The starting design is a nanobody directed at the toxin RelG from Flavisolibacter ginsenosidimutans.

Target sequence: MYKVFVSEKVENEVKKIPIQYAKKIVEKINLLSENPRPYGNNKLSGFDNLYRIRVGIYRIIYTIEDEILTVEVVKVDHRNSAYK

Starting nanobody sequence: QVQLVESGGGLVQAGGSLRLSCAASGRTFSINAMGWFRQAQGKEREFVATIDWSGGSTYYTNSVKGRFTISRDDATNTVYLQMNSLKPEDTAIYYCAASRIYSLLLLQYDGAYNYWGQGTQVTVSS

The two are predicted to dock like this:
Amino acid sequence: MYKVFVSEKVENEVKKIPIQYAKKIVEKINLLSENPRPYGNNKLSGFDNLYRIRVGIYRIIYTIEDEILTVEVVKVDHRNSAYK
Amino acid sequence: QVQLVESGGGLVQAGGSLRLSCAASGRTFSINAMGWFRQAQGKEREFVATIDWSGGSTYYTNSVKGRFTISRDDATNTVYLQMNSLKPEDTAIYYCAASRIYSLLLLQYDGAYNYWGQGTQVTVSS
């Protein structure tokens, strides 16, 4: 089991997201405690221990520290749609 | 594996009080927060209150703030919900839940919880 930490900054980011997506994002964050590298994860190049998973148009950016069984969620955001 | 058992529900007149209890058993070491949700007939389950295990920080939905108090007893792995000044709109099945994540504000979402109790009915008559 991994300990999953969510900063106040990330909590505030999630609160700005429409409820139907926020619920799915929180579910995915919770599942990182069981598996920090779920199917569809990407390790981000150029960064140490930084990973990404997607939830619709949103992404969850987090770190994994296997030696201490810890995940820290560092950002939740989305890309603007192509119409921009 | 964690099991959660609620108790203390019942029928009470408006303005009255009830205290709900939720005892956790099994692999409780992995629990980092516990909370209460409720579901009224024909409505979606909604968040009521949560308490984290590390600092004892609490968070309440606005409609119960000032009337309900969540607390815990670490020696017995039990969480309580003291419900005062009860209103008919508080009528619902109350569910205890436990979470493995370290967050306070995300604990308002039911997806943050890994374990759920069976529920206990609270009925507030006018």

Numbering is sequential along each chain, not by an antibody scheme. The binder engages through CDR3. Its Tyr102 pairs backbone to backbone with the target's strand at Val4 and Val6, while its Leu106 and Tyr109 cover hydrophobic helix residues. Polar contacts reach the target's Glu11, Asn30, Ser33 and Glu34.

All structures and outcomes are computed, and none is confirmed by experiment. Each trial mutates the template, the best binder so far.

## Trial 1: Tyr102→Gly

Besides its backbone pairing, Tyr102 packs against the target's Lys3, Val4 and Phe5. The predicted interaction benefits from the mutation, which enters the template. Gly102 keeps the Val4 hydrogen bond, and the binder's Asn32, in CDR1, now reaches all three target residues. Removing the ring probably lets CDR1 approach.

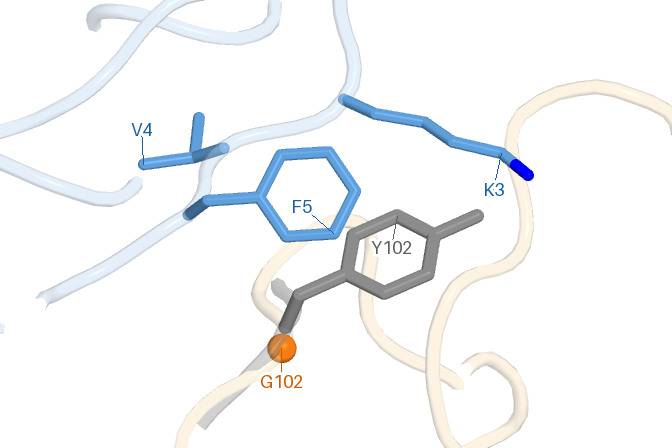
Tyr102→Gly beside target Lys3, Val4 and Phe5, with the old side chain gray, the new orange and target residues blue. The close-ups each come from a single predicted structure, whose polar contacts are dashed; the text counts only contacts that most of the models share.

## Trial 2: Gly102→Gln + Leu107→Gly + Tyr113→Val

Gly102 bonds to the target's Val4, Tyr113 grazes Asn30, and Leu107 has no steady partner. The variant is predicted to underperform the template. Gln102 packs on Phe5 and the Val113 backbone bonds to Asn30, but the binder's Asn32 loses Val4 and Phe5. Glutamine may crowd it out.

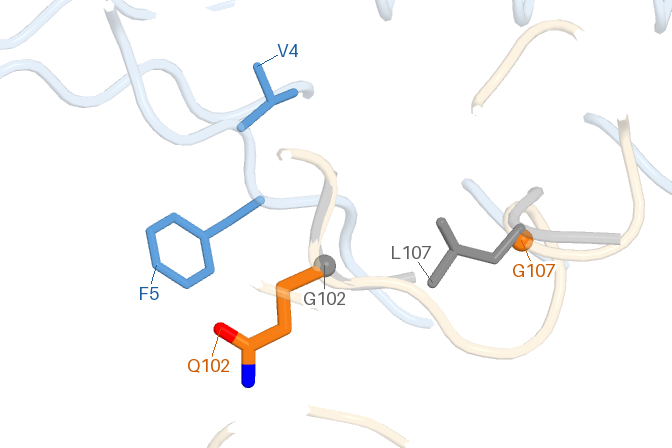
Gly102→Gln and Leu107→Gly, with target Val4 and Phe5.

## Trial 3: Phe29→Ser

Phe29, in CDR1, only brushes the target's Lys3. The mutation produces essentially unaltered predicted binding and is not kept. Serine is equally peripheral, so the ring seems dispensable.

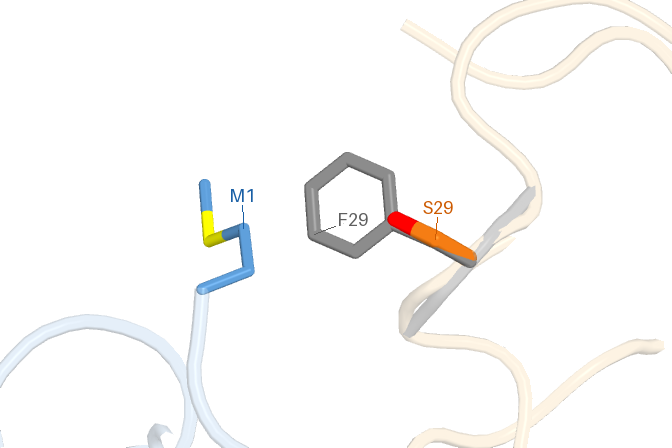
Phe29→Ser, with target Met1.

## Trial 4: Leu106→Trp + Ala112→Asn + Tyr113→Asn

Leu106 sits among the target's Val6, Val14, Val26 and Ile29. Ala112 lightly touches Val26 and Asn30, and Tyr113 grazes Asn30. The modelled grip loosens sharply, and no reliable pose emerges. Tryptophan may overfill the hydrophobic patch, though either asparagine could be responsible.

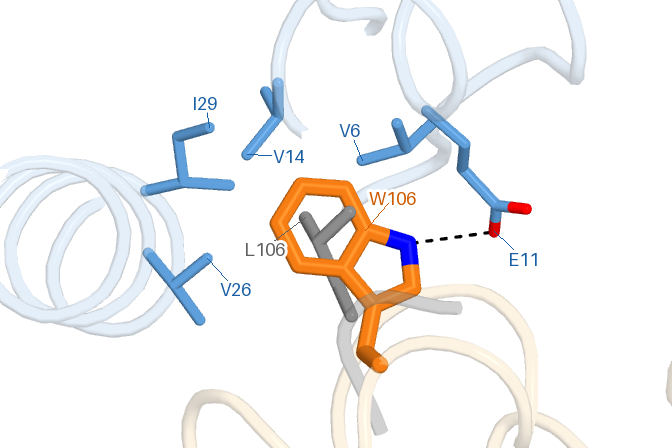
Leu106→Trp, with target Val6, Glu11, Val14, Val26 and Ile29.

## Trial 5: Phe29→Ser + Gln108→Arg + Asp110→Glu

Phe29 skims the target's Lys3, and the other two residues make no lasting contact. The prediction is a better binder, and all three mutations join the template. The contacts are unchanged and do not explain the gain. Since Ser29 alone is neutral, Arg108 or Glu110 may act indirectly.

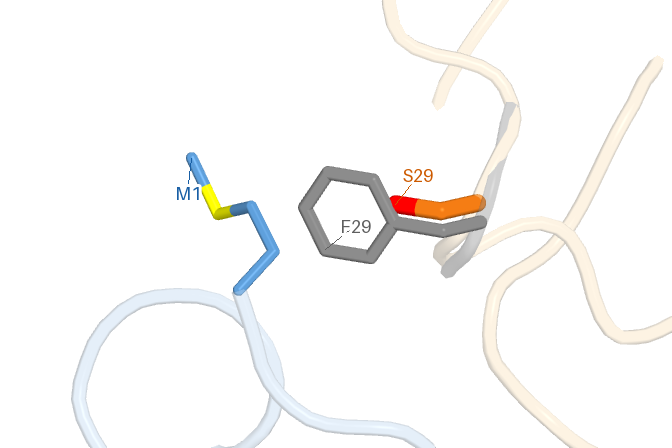
Phe29→Ser, with target Met1.

## Trial 6: Arg100→Phe + Tyr109→Ile + Asn114→Leu

Arg100 packs on the target's Met1, hydrogen-bonds to Val4 and Ser33, and forms a salt bridge with Glu34. Tyr109 covers Ala22, Lys23 and Val26, and Asn114 bonds to Asn30. The predicted interaction suffers badly, with no dependable placement. Nonpolar replacements cannot supply the salt bridge or side-chain hydrogen bonds, a plausible cause.

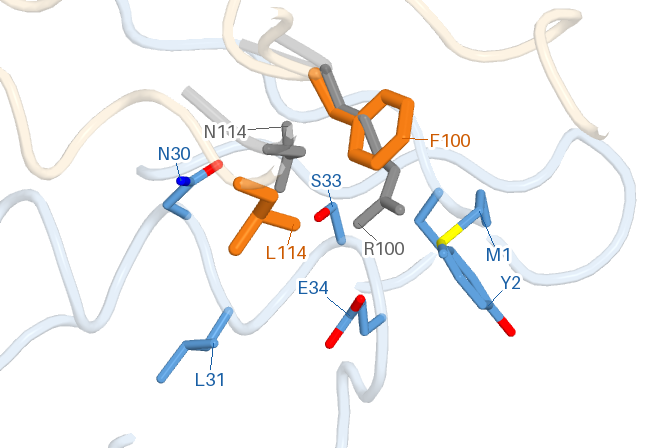
Arg100→Phe and Asn114→Leu, with target Met1, Asn30, Ser33 and Glu34.

## Trial 7: Arg100→Ser + Gly102→Trp + Leu105→Phe

Arg100 pairs with the target's Glu34, Gly102 bonds to Val4, and Leu105 rests on Glu11, Val14 and Lys15. This binder is predicted to fall far below the template. Trp102 spreads over the strand and Phe105 keeps leucine's partners, but the salt bridge disappears and the binder's Asn32 leaves Phe5. These losses may outweigh the added packing.

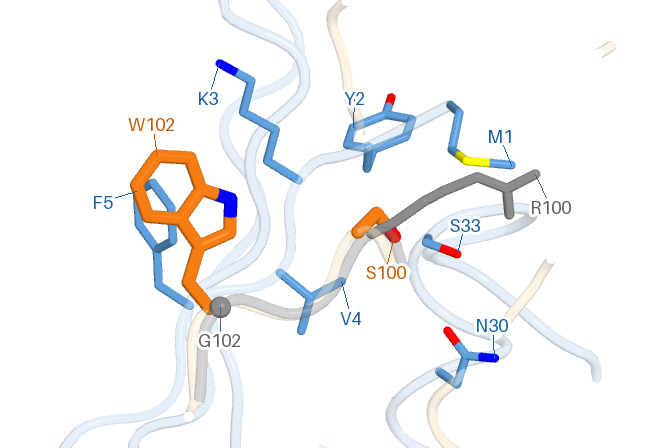
Arg100→Ser and Gly102→Trp, with target Lys3, Val4, Phe5 and Ser33.

## Trial 8: Gly102→Ser + Leu105→Ile + Gly111→Pro

The two glycines make backbone bonds to the target's Val4 and Asn30, while Leu105 touches Glu11, Val14 and Lys15. The mutations produce tighter predicted binding, and this variant becomes the template. Both bonds survive, Ser102 adds Phe5, and Pro111 adds Lys23 and Glu27, although Ile105 gives up Val14. Compact side chains may add packing without crowding, and proline may stiffen the loop, but no mutation is isolated.

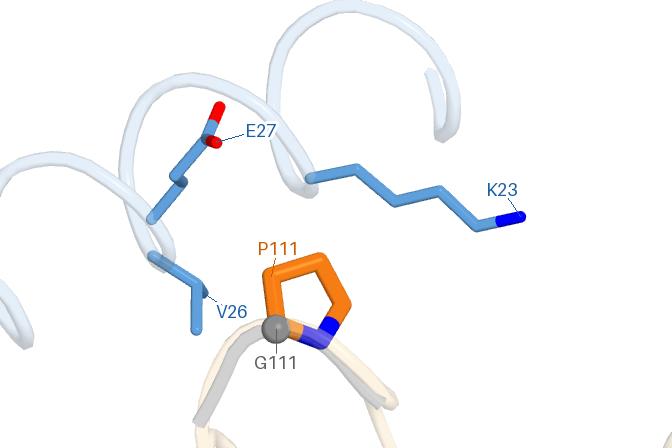
Gly111→Pro, with target Lys23, Val26 and Glu27.

## Trial 9: Ser102→Thr + Leu106→Asn + Ala112→Pro

Ser102 contacts the target's Val4 and Phe5, Leu106 fills the hydrophobic patch, and the Ala112 backbone bonds to Asn30. The computed hold weakens greatly, leaving the pose uncertain. Asparagine is a poor match for nonpolar surroundings and proline lacks a backbone NH, so either could contribute.

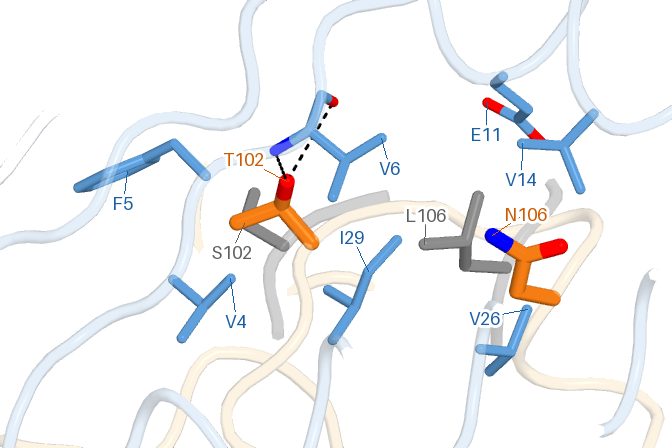
Leu106→Asn and Ser102→Thr, with target Val4, Phe5, Val6, Val14, Val26 and Ile29.

## Trial 10: Asn32→Phe + Ser102→Phe + Pro111→Met

Asn32 and Ser102 share the target's Phe5, and Pro111 lies against Lys23 and Glu27. The result is probably a much worse binder. The replacements keep their partners and add Val6 and Val26, but the binder's Tyr109 loses Ile19 and its Ala112 loses Asn30. Extra bulk may shift the loop.

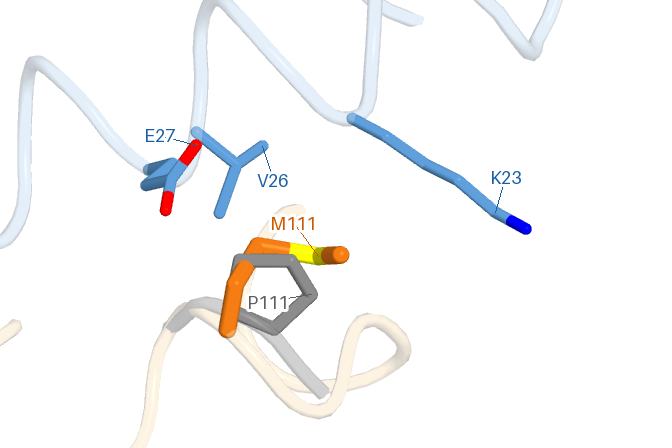
Pro111→Met, with target Lys23, Val26 and Glu27.

## Trial 11: Arg100→Asp + Ser103→Pro + Tyr109→Phe

Arg100 pairs with the target's Glu34, Ser103 hydrogen-bonds to Glu11, and Tyr109 lies along the helix from Ile19 to Val26. The modelled interaction deteriorates severely, and no trustworthy pose remains. Aspartate would face a like charge and proline removes the serine hydroxyl, so the subtler Phe109 cannot be judged.

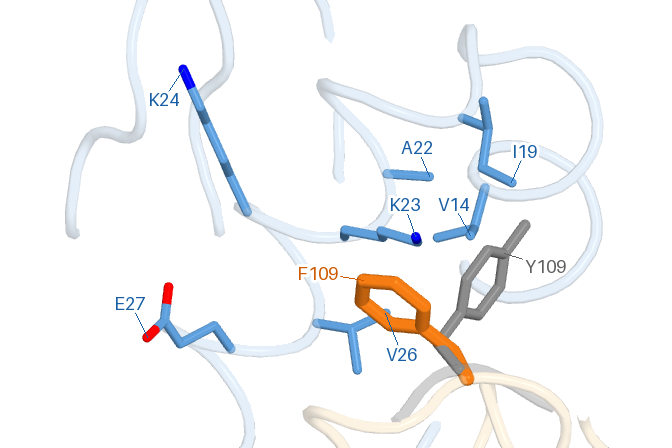
Tyr109→Phe, laid onto the earlier design's pose, with target Ile19, Ala22, Lys23 and Val26.

## Trial 12: Ser29→Tyr + Ser103→Arg + Ala112→Gln

Ser29 grazes the target's Lys3, Ser103 sits against Val6 and Glu11, and Ala112 bonds to Asn30. The variant is predicted to trail the template widely and has no settled placement. Arginine complements Glu11 in charge, but it or Gln112 may be too long to fit.

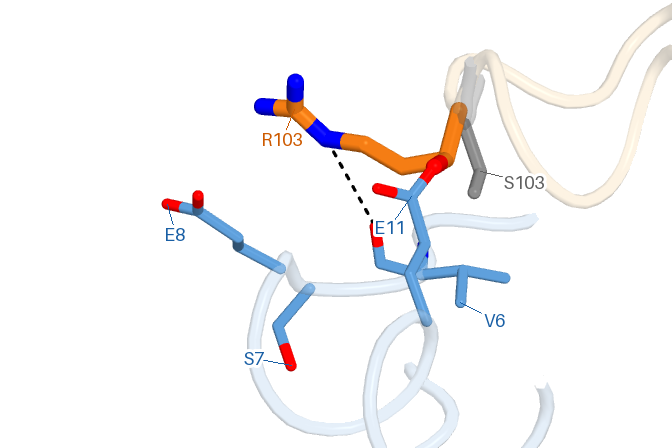
Ser103→Arg, with target Val6, Ser7, Glu8 and Glu11.

## Trial 13: Ser102→Gly + Leu107→Pro + Asn114→His

Ser102 touches the target's Val4 and Phe5, Asn114 bonds to Asn30, and Leu107 has no stable contact. The combination produces far weaker predicted binding. His114 switches to Glu34, and the binder's Asn32 loses Lys3 and Phe5. Since Gly102 serves well in earlier templates, Pro107 or His114 is the likelier cause.

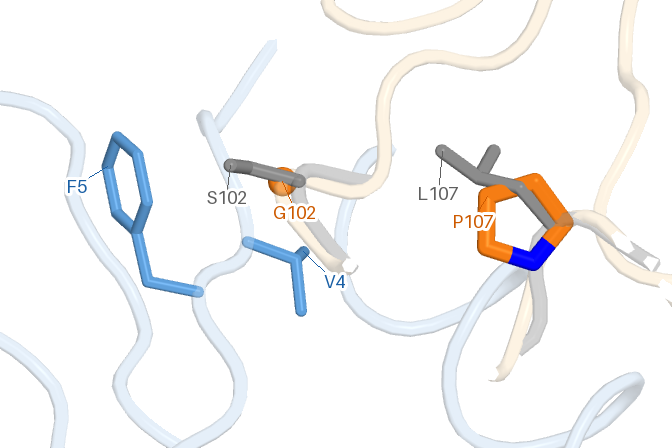
Ser102→Gly and Leu107→Pro, with target Val4 and Phe5.

## Trial 14: Asn32→Trp + Pro111→Gln + Ala112→Tyr

Asn32 packs on the target's Lys3 and Phe5, while Pro111 and Ala112 both bond to Asn30. The predicted grip slackens drastically, without a credible pose. All three replacements are larger, which suggests crowding.

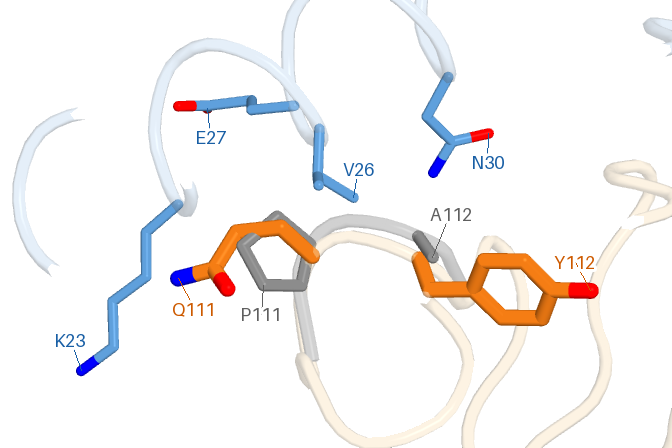
Pro111→Gln and Ala112→Tyr, with target Lys23, Val26, Glu27 and Asn30.

## Trial 15: Leu106→Lys

Leu106 contacts the target's Val6, Val14, Val26 and Ile29. The prediction is a far poorer binder that cannot be placed reliably. Burying a charge here is probably costly. Together with the tryptophan and asparagine variants, this suggests a need for moderate size and nonpolar character.

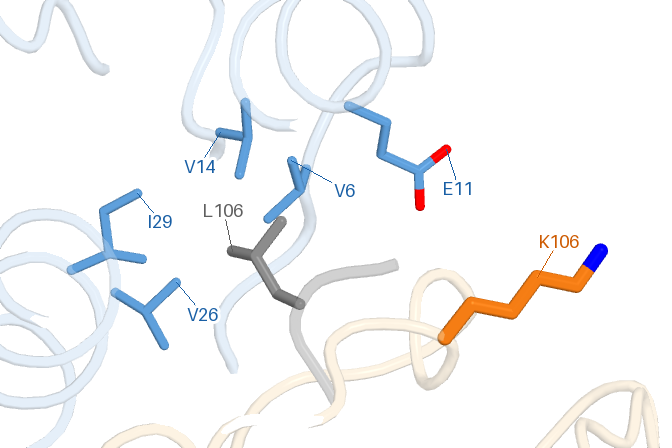
Leu106→Lys, laid onto the earlier design's pose, with target Val6, Val14, Val26 and Ile29.

## Trial 16: Ser102→Tyr + Ile105→Leu + Pro111→Gly

Ser102 rests on the target's Phe5, Ile105 on Glu11 and Lys15, and Pro111 on Lys23 and Glu27. The computed interaction suffers heavily on returning to these starting residues. Tyr102 regains its strand contacts, but the binder's Asn32 loses its own, Arg100 loses its bond to Val4, and the proline packing vanishes. The ring again appears to exclude CDR1.

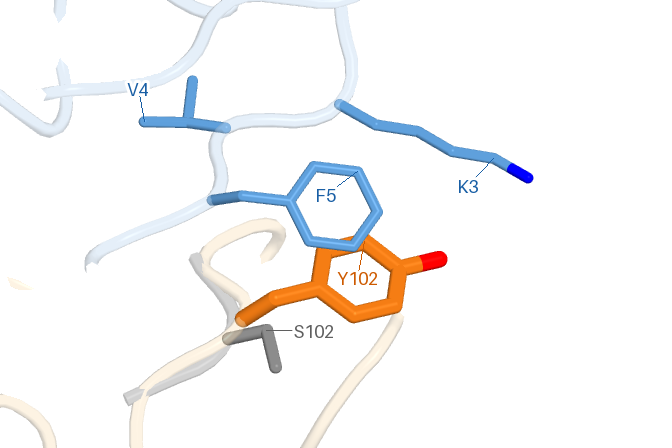
Ser102→Tyr, with target Lys3, Val4 and Phe5.

## Trial 17: Arg100→Gln + Ile105→Leu + Asn114→His

Arg100 bonds to the target's Ser33 and Glu34, Ile105 touches Glu11 and Lys15, and Asn114 bonds to Asn30. This binder is expected to underperform the template. Gln100 retains packing but neither of those bonds, Leu105 adds Val14, and His114 trades Asn30 for Glu34. Histidine's new hydrogen bond apparently does not make up for the lost polar contacts.

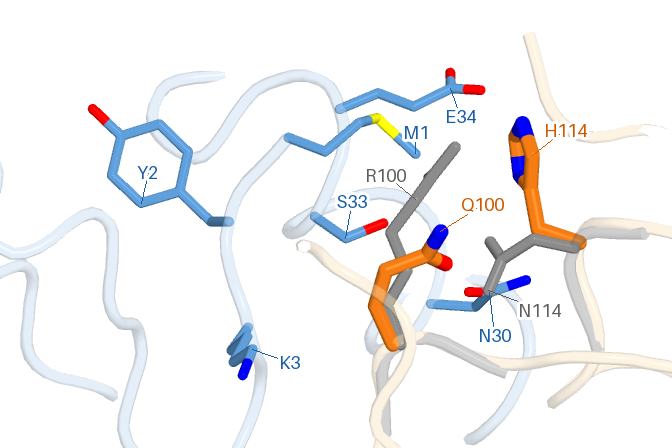
Arg100→Gln and Asn114→His, with target Met1, Asn30, Ser33 and Glu34.

## Trial 18: Ala112→Asn

Ala112 hydrogen-bonds through its backbone to the target's Asn30. The mutation produces much weaker predicted binding and no convincing pose. There is probably little room beside the helix, so this mutation could also suffice to explain trial 4.

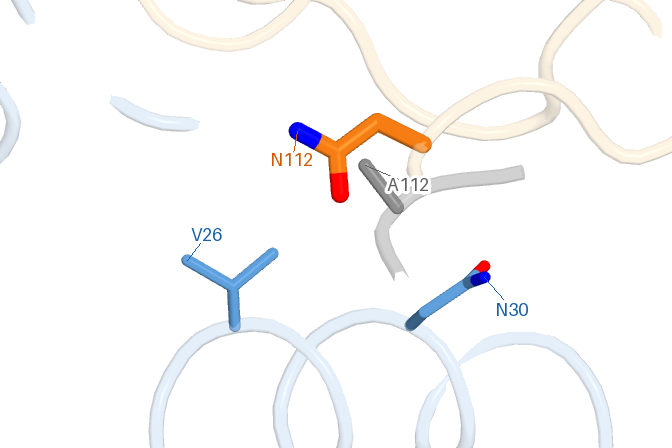
Ala112→Asn, with target Val26 and Asn30.

## The final design

The best design is the template from trial 8, with a confidently modelled interface and far better predicted binding than the start. It carries Phe29→Ser + Tyr102→Ser + Leu105→Ile + Gln108→Arg + Asp110→Glu + Gly111→Pro.

Final sequence: QVQLVESGGGLVQAGGSLRLSCAASGRTSSINAMGWFRQAQGKEREFVATIDWSGGSTYYTNSVKGRFTISRDDATNTVYLQMNSLKPEDTAIYYCAASRISSLILLRYEPAYNYWGQGTQVTVSS

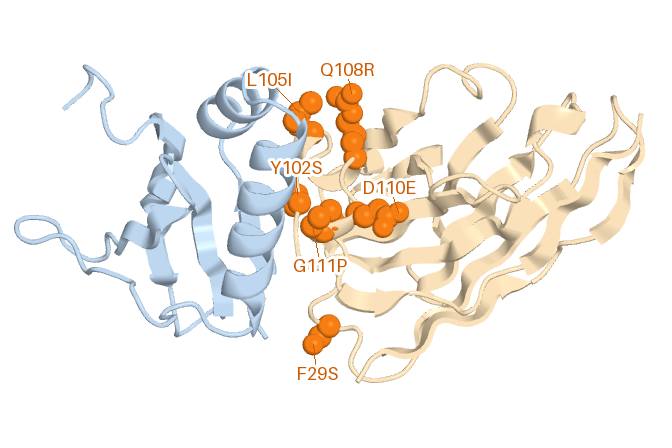
The final complex, target pale blue and binder pale orange, with side chains that differ from the start as orange spheres.

The predictions favor leucine at binder position 106, against the target's Val6, Val14, Val26 and Ile29, with the binder's Ile101, Ile105 and Tyr109 packing nearby. They favor a small residue at 102, which pairs with the target's Val4 and leaves room for the binder's Asn32, and alanine at 112 beside the target's Asn30. The best design also uses Arg100 against target Ser33 and Glu34, Ser103 against Glu11, Pro111 against Lys23 and Glu27, and Asn114 against Asn30, though these positions are varied only in combination.

The predictions argue most directly against a charge at 106, an aromatic ring at 102 and a larger residue at 112. Less directly, they discourage giving up the salt bridge to the target's Glu34 or the hydrogen bonds to its Asn30.